# Side-chain changes in a nanobody against a SEL1-like repeat protein

A phenylalanine on one helix marked the target site, in a patch of leucine, valine and tyrosine bordered by charged side chains. The target was a SEL1-like repeat protein from Alphaproteobacteria, possibly a single domain of it, and the binder was a nanobody (VHH).

Target sequence: MLKSIIRNSILSVGLFMTIGSLANASTHDMIPNIDDQKIVDFEYFERKQDRCLEAFSRSEFEVAFAICTPLAKIGFRDAQLVTGLLYAYGEGTDKNLQRAKIWLMEALKNGREDAAQALSEFGMD

Starting nanobody: QVQLVEYGGGSVQAGGYLRLSCVASGSVSSILNRGWYRQAPGKERELVASIFYFNITYYADSVKGRFTISRDNAKNTVYLQMNSLKPEDTAVYYCAARLKREKRRYYWGQGTQVTVSS

Predicted structure:
């Protein structure tokens, strides 16, 4: 039985992937353990995203940059927006408007429509 | 300069609900975010939820699924809808703001008491 598939960038929106080895016999051993790994990966990345947003919310900008940037690189749109803002403000990293634009555009592409407001505010659109 | 006033605190039974309001005045267009913090007696003030001017939200694990933060820009107001309240939610709730040009400085309201009885 084919289960719902969660792409890495979509995983940040909390969609679900399913079952592990319980249906291992459906195609004679081709049922992957991947569903258990995706469930663990989902919880791990959800916690990392929470820490990214918490650090940003607490003005712990160096910590926010360290946590949010790897998440942004693997496609998590909230982390892309935060990373873009950190570059735009020069908080937690040196100010870099070119990198800020890249990350804000990625967040917008991935469904963060409010990244358009940040792009406009910094004159990047 | 930003001034914040909290409304909506009170006493409720466990399982009840309250809605807090944080009304901002002054340089409201400069607000980067607003957050709700709470402090129970003998405990450190903790971040409960926050919302940015671009609608990124954060929730502490202890309130996820029960509390919702929202913003009404026309009224310069941020709300905290608190559902399924527990005695552990008893605290003084403070609204805090940070400005885009003073991101490390907190502006605080006076706080509002929330008491949840068993």
């Amino acid at each position: 039985m084919l289960k719902s598939i969660i792409r890495n960038s979509i995983l940040s929106v909390g969609l679900f992937m399913t079952i592990g080895s319980l249906a291992n016999a459906s195609t004679h051993d081709m049922i992957p353990n991947i569903d258990d790994q995706k469930i663990v990966d989902f919880e791990y990345f959800e916690r990392k995203q929470d820490r990214c947003l918490e650090a940003f919310s607490r003005s712990e900008f160096e910590v926010a940059f360290a946590i949010c940037t790897p998440l942004a690189k693997i496609g998590f749109r909230d982390a892309q927006l935060v990373t873009g803002l950190l570059y735009a403000y020069g908080e937690g990293t040196d100010k870099n408007l070119q990198r800020a634009k890249i990350w804000l555009m990625e967040a917008l592409k991935n469904g963060r429509e409010d990244a358009a407001q940040a792009l406009s505010e910094f004159g990047m659109d | 300069q930003v001034q914040l006033v909290e409304y909506g605190g009170g006493s409720v039974q466990a399982g009840g609900y309250l809605r807090l309001s944080c009304v901002a005045s002054g340089s409201v267009s400069s607000i980067l975010n607003r957050g709700w913090y709470r402090q129970a007696p003998g405990k450190e003030r903790e971040l409960v939820a926050s919302i940015f001017y671009f609608n990124i939200t954060y929730y502490a694990d202890s309130v996820k699924g029960r509390f919702t933060i929202s913003r009404d820009n026309a009224k310069n107001t941020v709300y905290l809808q608190m559902n399924s309240l527990k005695p552990e939610d008893t605290a003084v709730y403070y609204c805090a703001a940070r400005l885009k040009r003073e991101k490390r400085r907190y502006y605080w309201g006076q706080g509002t008491q929330v008491t949840v009885s068993s």

All interfaces were computer models, and the effects on binding were predicted from them, not measured. Each mutant was made from the best design so far, the incumbent. Residues were numbered sequentially along each chain, not by an antibody scheme.

## F52N

F52N made the nanobody far less likely to bind, by the model. In CDR2, Phe52 had rested against the target's Phe56 and Ser57, whereas the mutant could not be placed reliably. A small polar amide was probably a poor substitute for the ring's broad nonpolar face.

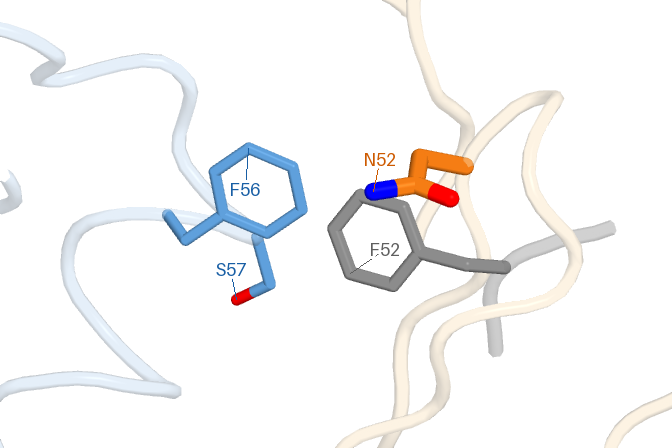
F52N beside target Phe56 and Ser57, with the old side chain in gray, the new one in orange and target residues in blue. Dashes in these pictures mark polar contacts in a single prediction; the text counts only contacts that most of the models share.

## Y53M/R98H/R104N

The model rated Y53M/R98H/R104N less likely to bind than the starting design. In CDR2, Met53 lacked the tyrosine's hydrogen bonds to target Tyr89 and Glu121. In CDR3, His98 still bonded to target Ser59 but no longer to the neighbouring backbone, and Asn104 lost the arginine's contact with target Phe61 and salt bridge to Glu91. Any of these losses could have contributed.

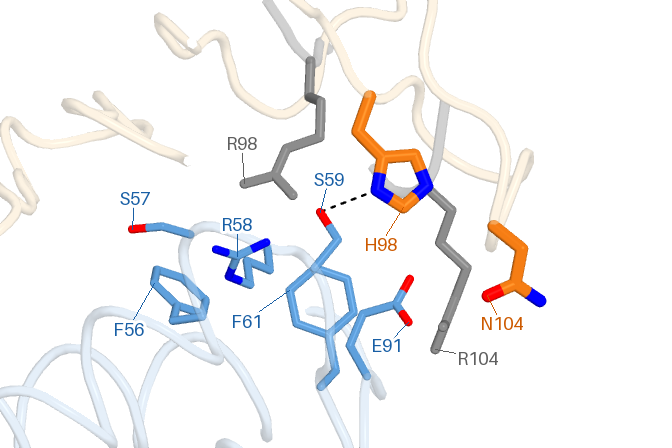
R98H and R104N with target Phe56, Ser57, Ser59, Phe61 and Glu91.

## L32F/F54A/Y58M

With L32F/F54A/Y58M, predicted binding became far less likely, and no dependable arrangement emerged. Binder Leu32, in CDR1, had lain against target Tyr89, while binder Phe54 and Tyr58 had covered target Leu85 and Leu53, respectively. Removing two CDR2 rings plausibly cost nonpolar contact, although no change was tested alone.

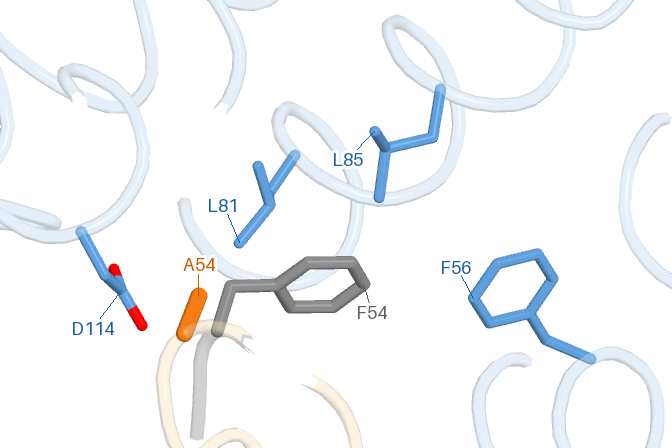
F54A laid onto the earlier design's pose, near target Phe56, Leu81, Leu85 and Asp114.

## Y53R/K103M/Y106F

Y53R/K103M/Y106F was more likely to bind, by the model, and became the incumbent. Binder Arg53 replaced the tyrosine's hydrogen bonds with a salt bridge to target Glu121. In CDR3, Met103 gave up a salt bridge to target Glu91 but still lay against Phe61, Tyr89 and Glu91, suggesting that a long uncharged chain could fill this spot. Binder Phe106 traded a hydrogen bond to the backbone of target Arg58 for packing against Arg58 and Ser59. Binder Asn55 also gained a hydrogen bond to target Asp114. The credit could not be assigned to one change.

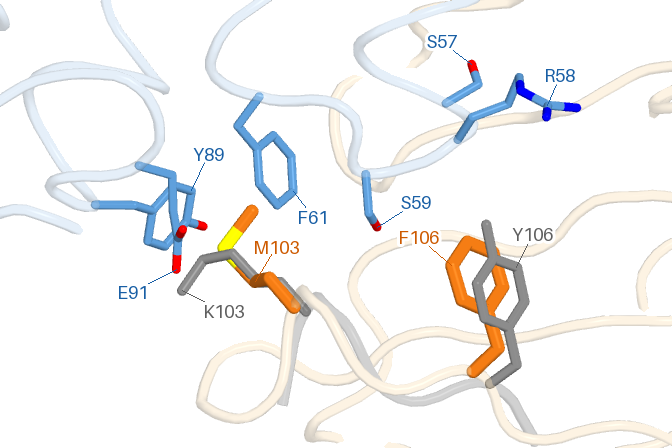
K103M and Y106F among target Arg58, Ser59, Phe61, Tyr89 and Glu91.

## F52I/T57L/Y58R

Against the new incumbent, F52I/T57L/Y58R was modelled as far less likely to bind, and its position on the target was uncertain. Binder Phe52 had met target Phe56, and binder Tyr58 had covered target Leu53 and Glu54. Binder Thr57 had only grazed that leucine, so the two lost rings were the likelier cause.

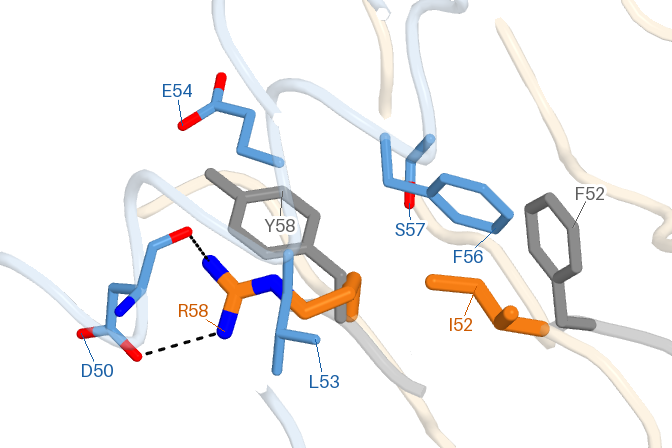
Y58R and F52I with target Leu53, Glu54, Phe56 and Ser57.

## S50L/I56K/R104Q

The predicted chance of binding fell sharply with S50L/I56K/R104Q, which gave no trustworthy complex. Binder Ser50 had hydrogen-bonded to target Ser57, and binder Arg104 had paired with target Glu62 and Glu91. Binder Ile56 had sat on target Leu81 and Val82, a greasy surface probably ill suited to lysine's charge, though all three changes threatened existing contacts.

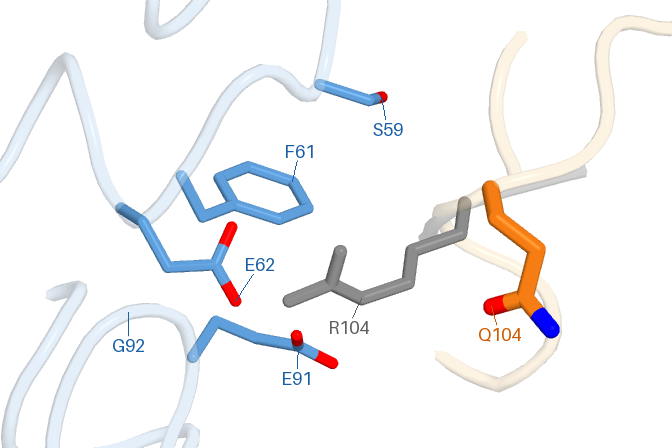
R104Q laid onto the earlier design's pose, near target Phe61, Glu62 and Glu91.

## K100E

K100E made the nanobody more likely to bind, by the model, and was carried forward. In CDR3, Lys100 had formed a salt bridge with target Glu121, whereas Glu100 merely brushed target Tyr89. Binder Phe52 gained contact with that tyrosine, and binder Ser50 lost its hydrogen bond. The contacts did not readily explain the gain, although the lysine may have been dispensable once binder Arg53 paired with the same glutamate.

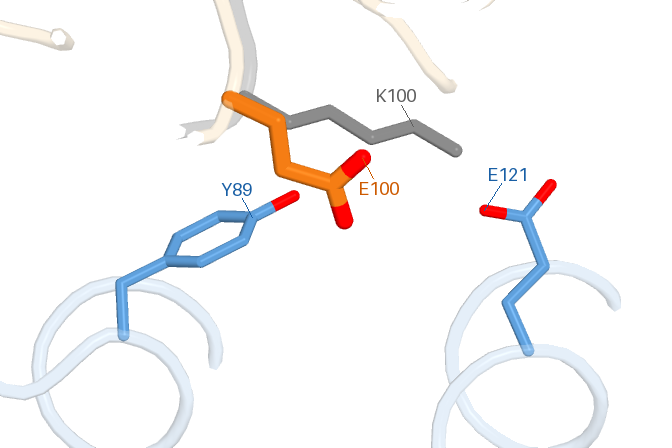
K100E beside target Tyr89 and Glu121.

## F52V/Y58E/R104N

F52V/Y58E/R104N was predicted to be far less likely to bind and could not be positioned with confidence. It removed the binder rings that had met target Phe56, Tyr89, Leu53 and Glu54, along with the arginine that bridged target Glu62 and Glu91. Binder Glu58 may also have been repelled by target Glu54.

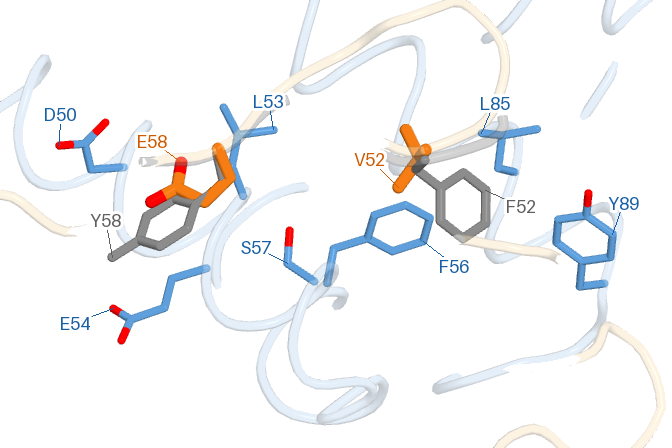
Y58E and F52V laid onto the earlier design's pose, with target Leu53, Glu54, Phe56 and Tyr89.

## N55D/Y58F/F106Q

Binding was far less likely for N55D/Y58F/F106Q, according to the model. Binder Asp55 lost the asparagine's hydrogen bond to target Asp114, plausibly because the two acids repelled each other. Binder Phe58 kept contact with target Glu54 but not Leu53. Binder Gln106, like the phenylalanine before it, touched the target only lightly.

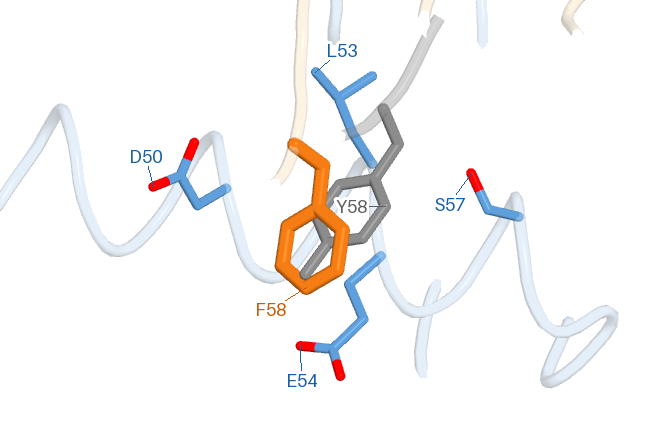
Y58F with target Asp50, Leu53, Glu54 and Ser57.

## T57I

T57I left the modelled likelihood of binding about the same, and the incumbent stayed. Threonine and isoleucine at this CDR2 position both just skimmed target Leu53, which suggested that polarity mattered little there.

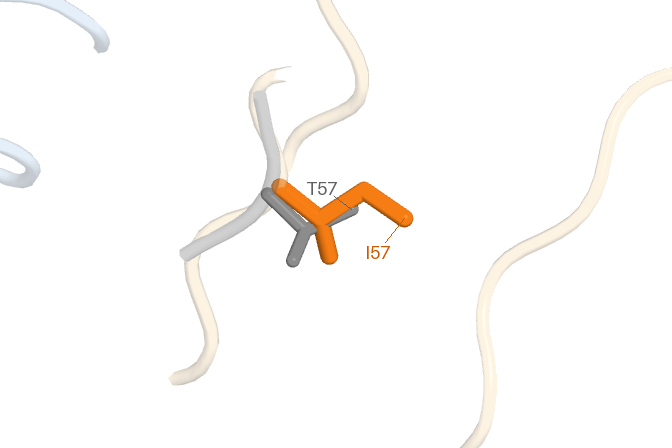
T57I, with no target residue close enough to be drawn.

## I56P/Y58F/E100D

The model found I56P/Y58F/E100D far less likely to bind. Binder Ile56 had reached target Phe56, Leu81 and Val82, but proline reached only Leu81. Binder Asp100 settled against target Tyr89 with its negative charge close to Glu121. Thinner packing and repulsion may have outweighed the contact that binder Phe58 added with target Asp50.

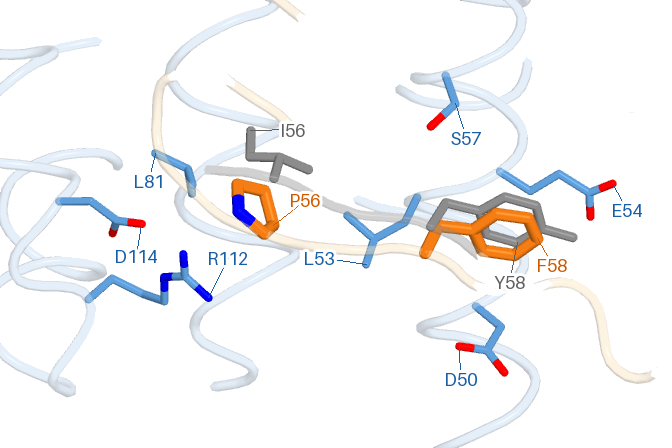
I56P and Y58F near target Asp50, Leu53, Glu54 and Leu81.

## F52R/E100A/F106Y

F52R/E100A/F106Y was far less likely to bind, by the model. Binder Arg52 and Tyr106 hydrogen-bonded to the target backbone at Phe56 and Arg58, respectively, while binder Ala100 made no lasting contact. Target Tyr89 lost its packing with binder positions 32 and 52, and the new polar bonds apparently did not compensate.

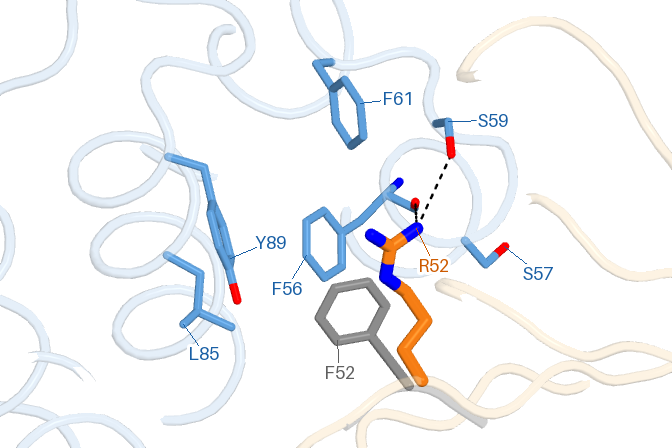
F52R among target Phe56, Ser57, Leu85 and Tyr89.

## F52L/F54L/I56V

A large drop in the predicted likelihood of binding followed F52L/F54L/I56V. Binder Leu52 kept target Phe56 but lost Tyr89. Binder Leu54 shifted from target Leu85, Ala118 and Glu121 toward Leu81 and Asp114, and binder Val56 left the isoleucine's patch for target Leu53 and Asp78. All three replacements were hydrophobic, so size and shape seemed to matter as well.

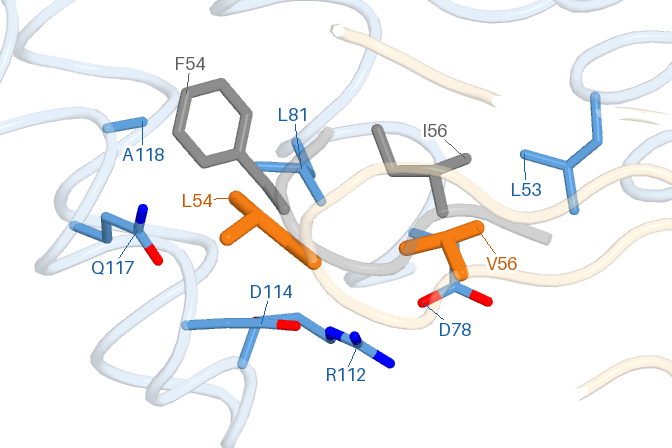
F54L and I56V with target Leu53, Asp78, Leu81, Asp114 and Gln117.

## R34T/T57I/R98T

R34T/T57I/R98T became the incumbent, being more likely to bind in the model. Position 34 in CDR1 had no stable target contact before or after, and binder Ile57 remained peripheral. Binder Thr98 gave up the arginine's hydrogen bonds to target Ser57 and Ser59. However, binder Asn33 and Ser50 gained bonds to target Ser57, and binder Phe106 settled on target Arg58. Removing the bulky arginines may have let these neighbours approach, since T57I alone had made little difference.

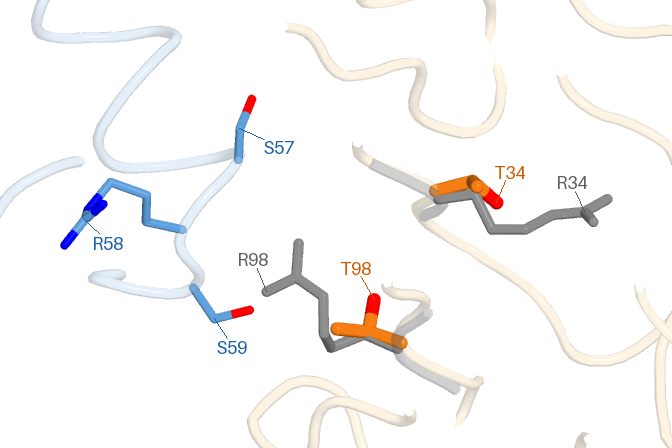
R98T and R34T with target Ser57, Arg58 and Ser59.

## F52R/I56V/T98L

By the model, F52R/I56V/T98L was far less likely to bind than that incumbent. Binder Arg52 hydrogen-bonded to target Ser59 and the nearby backbone but abandoned Leu85 and Tyr89. Binder Val56 lost target Val82, and binder Leu98, like threonine, scarcely reached target Ser59. Added hydrogen bonds again appeared a poor exchange for nonpolar packing.

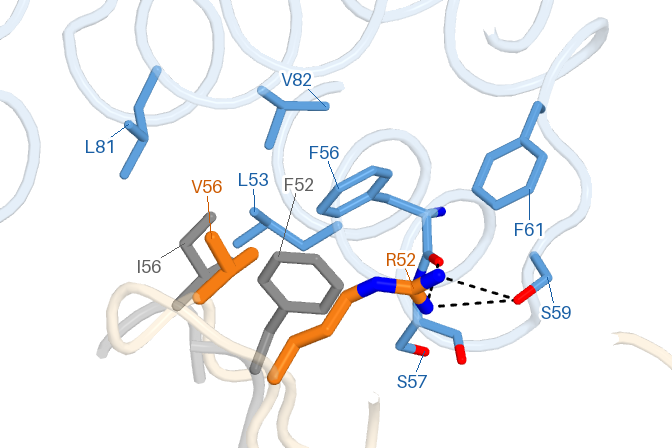
I56V and F52R with target Phe56, Ser57, Ser59, Leu81 and Val82.

## R34T/Y53R/T57I/R98T/K100E/K103M/Y106F

The best design combined these seven changes. It was predicted to be far more likely to bind than the start, and its interface was modelled with confidence.

Final nanobody: QVQLVEYGGGSVQAGGYLRLSCVASGSVSSILNTGWYRQAPGKERELVASIFRFNIIYYADSVKGRFTISRDNAKNTVYLQMNSLKPEDTAVYYCAATLEREMRRFYWGQGTQVTVSS

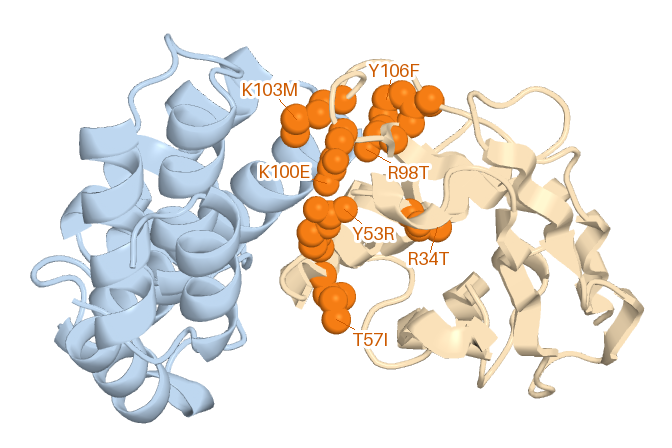
The final complex, with the target in pale blue, the binder in pale orange and side chains that differ from the start as orange spheres.

The predictions favored a nonpolar CDR2 core: binder Phe52 on target Phe56, Leu85 and Tyr89; binder Phe54 on target Leu85 and Ala118; binder Ile56 on target Leu81 and Val82; and binder Tyr58 on target Leu53 and Glu54. Every mutant that altered this core fared far worse, although only position 52 was changed alone.

Around the core, the favored design met the target's acids with cations or hydrogen-bond donors: binder Arg53 at target Glu121, binder Arg104 at target Glu62 and Glu91, and binder Asn55 at target Asp114. Uncharged Met103 and Phe106 supplied CDR3 packing, a small residue sufficed at binder position 98, and glutamate was preferred to lysine at 100. The predictions argued against shrinking the core side chains, putting charges among them, or placing aspartate beside the target's acids, though most of this evidence came from combined changes.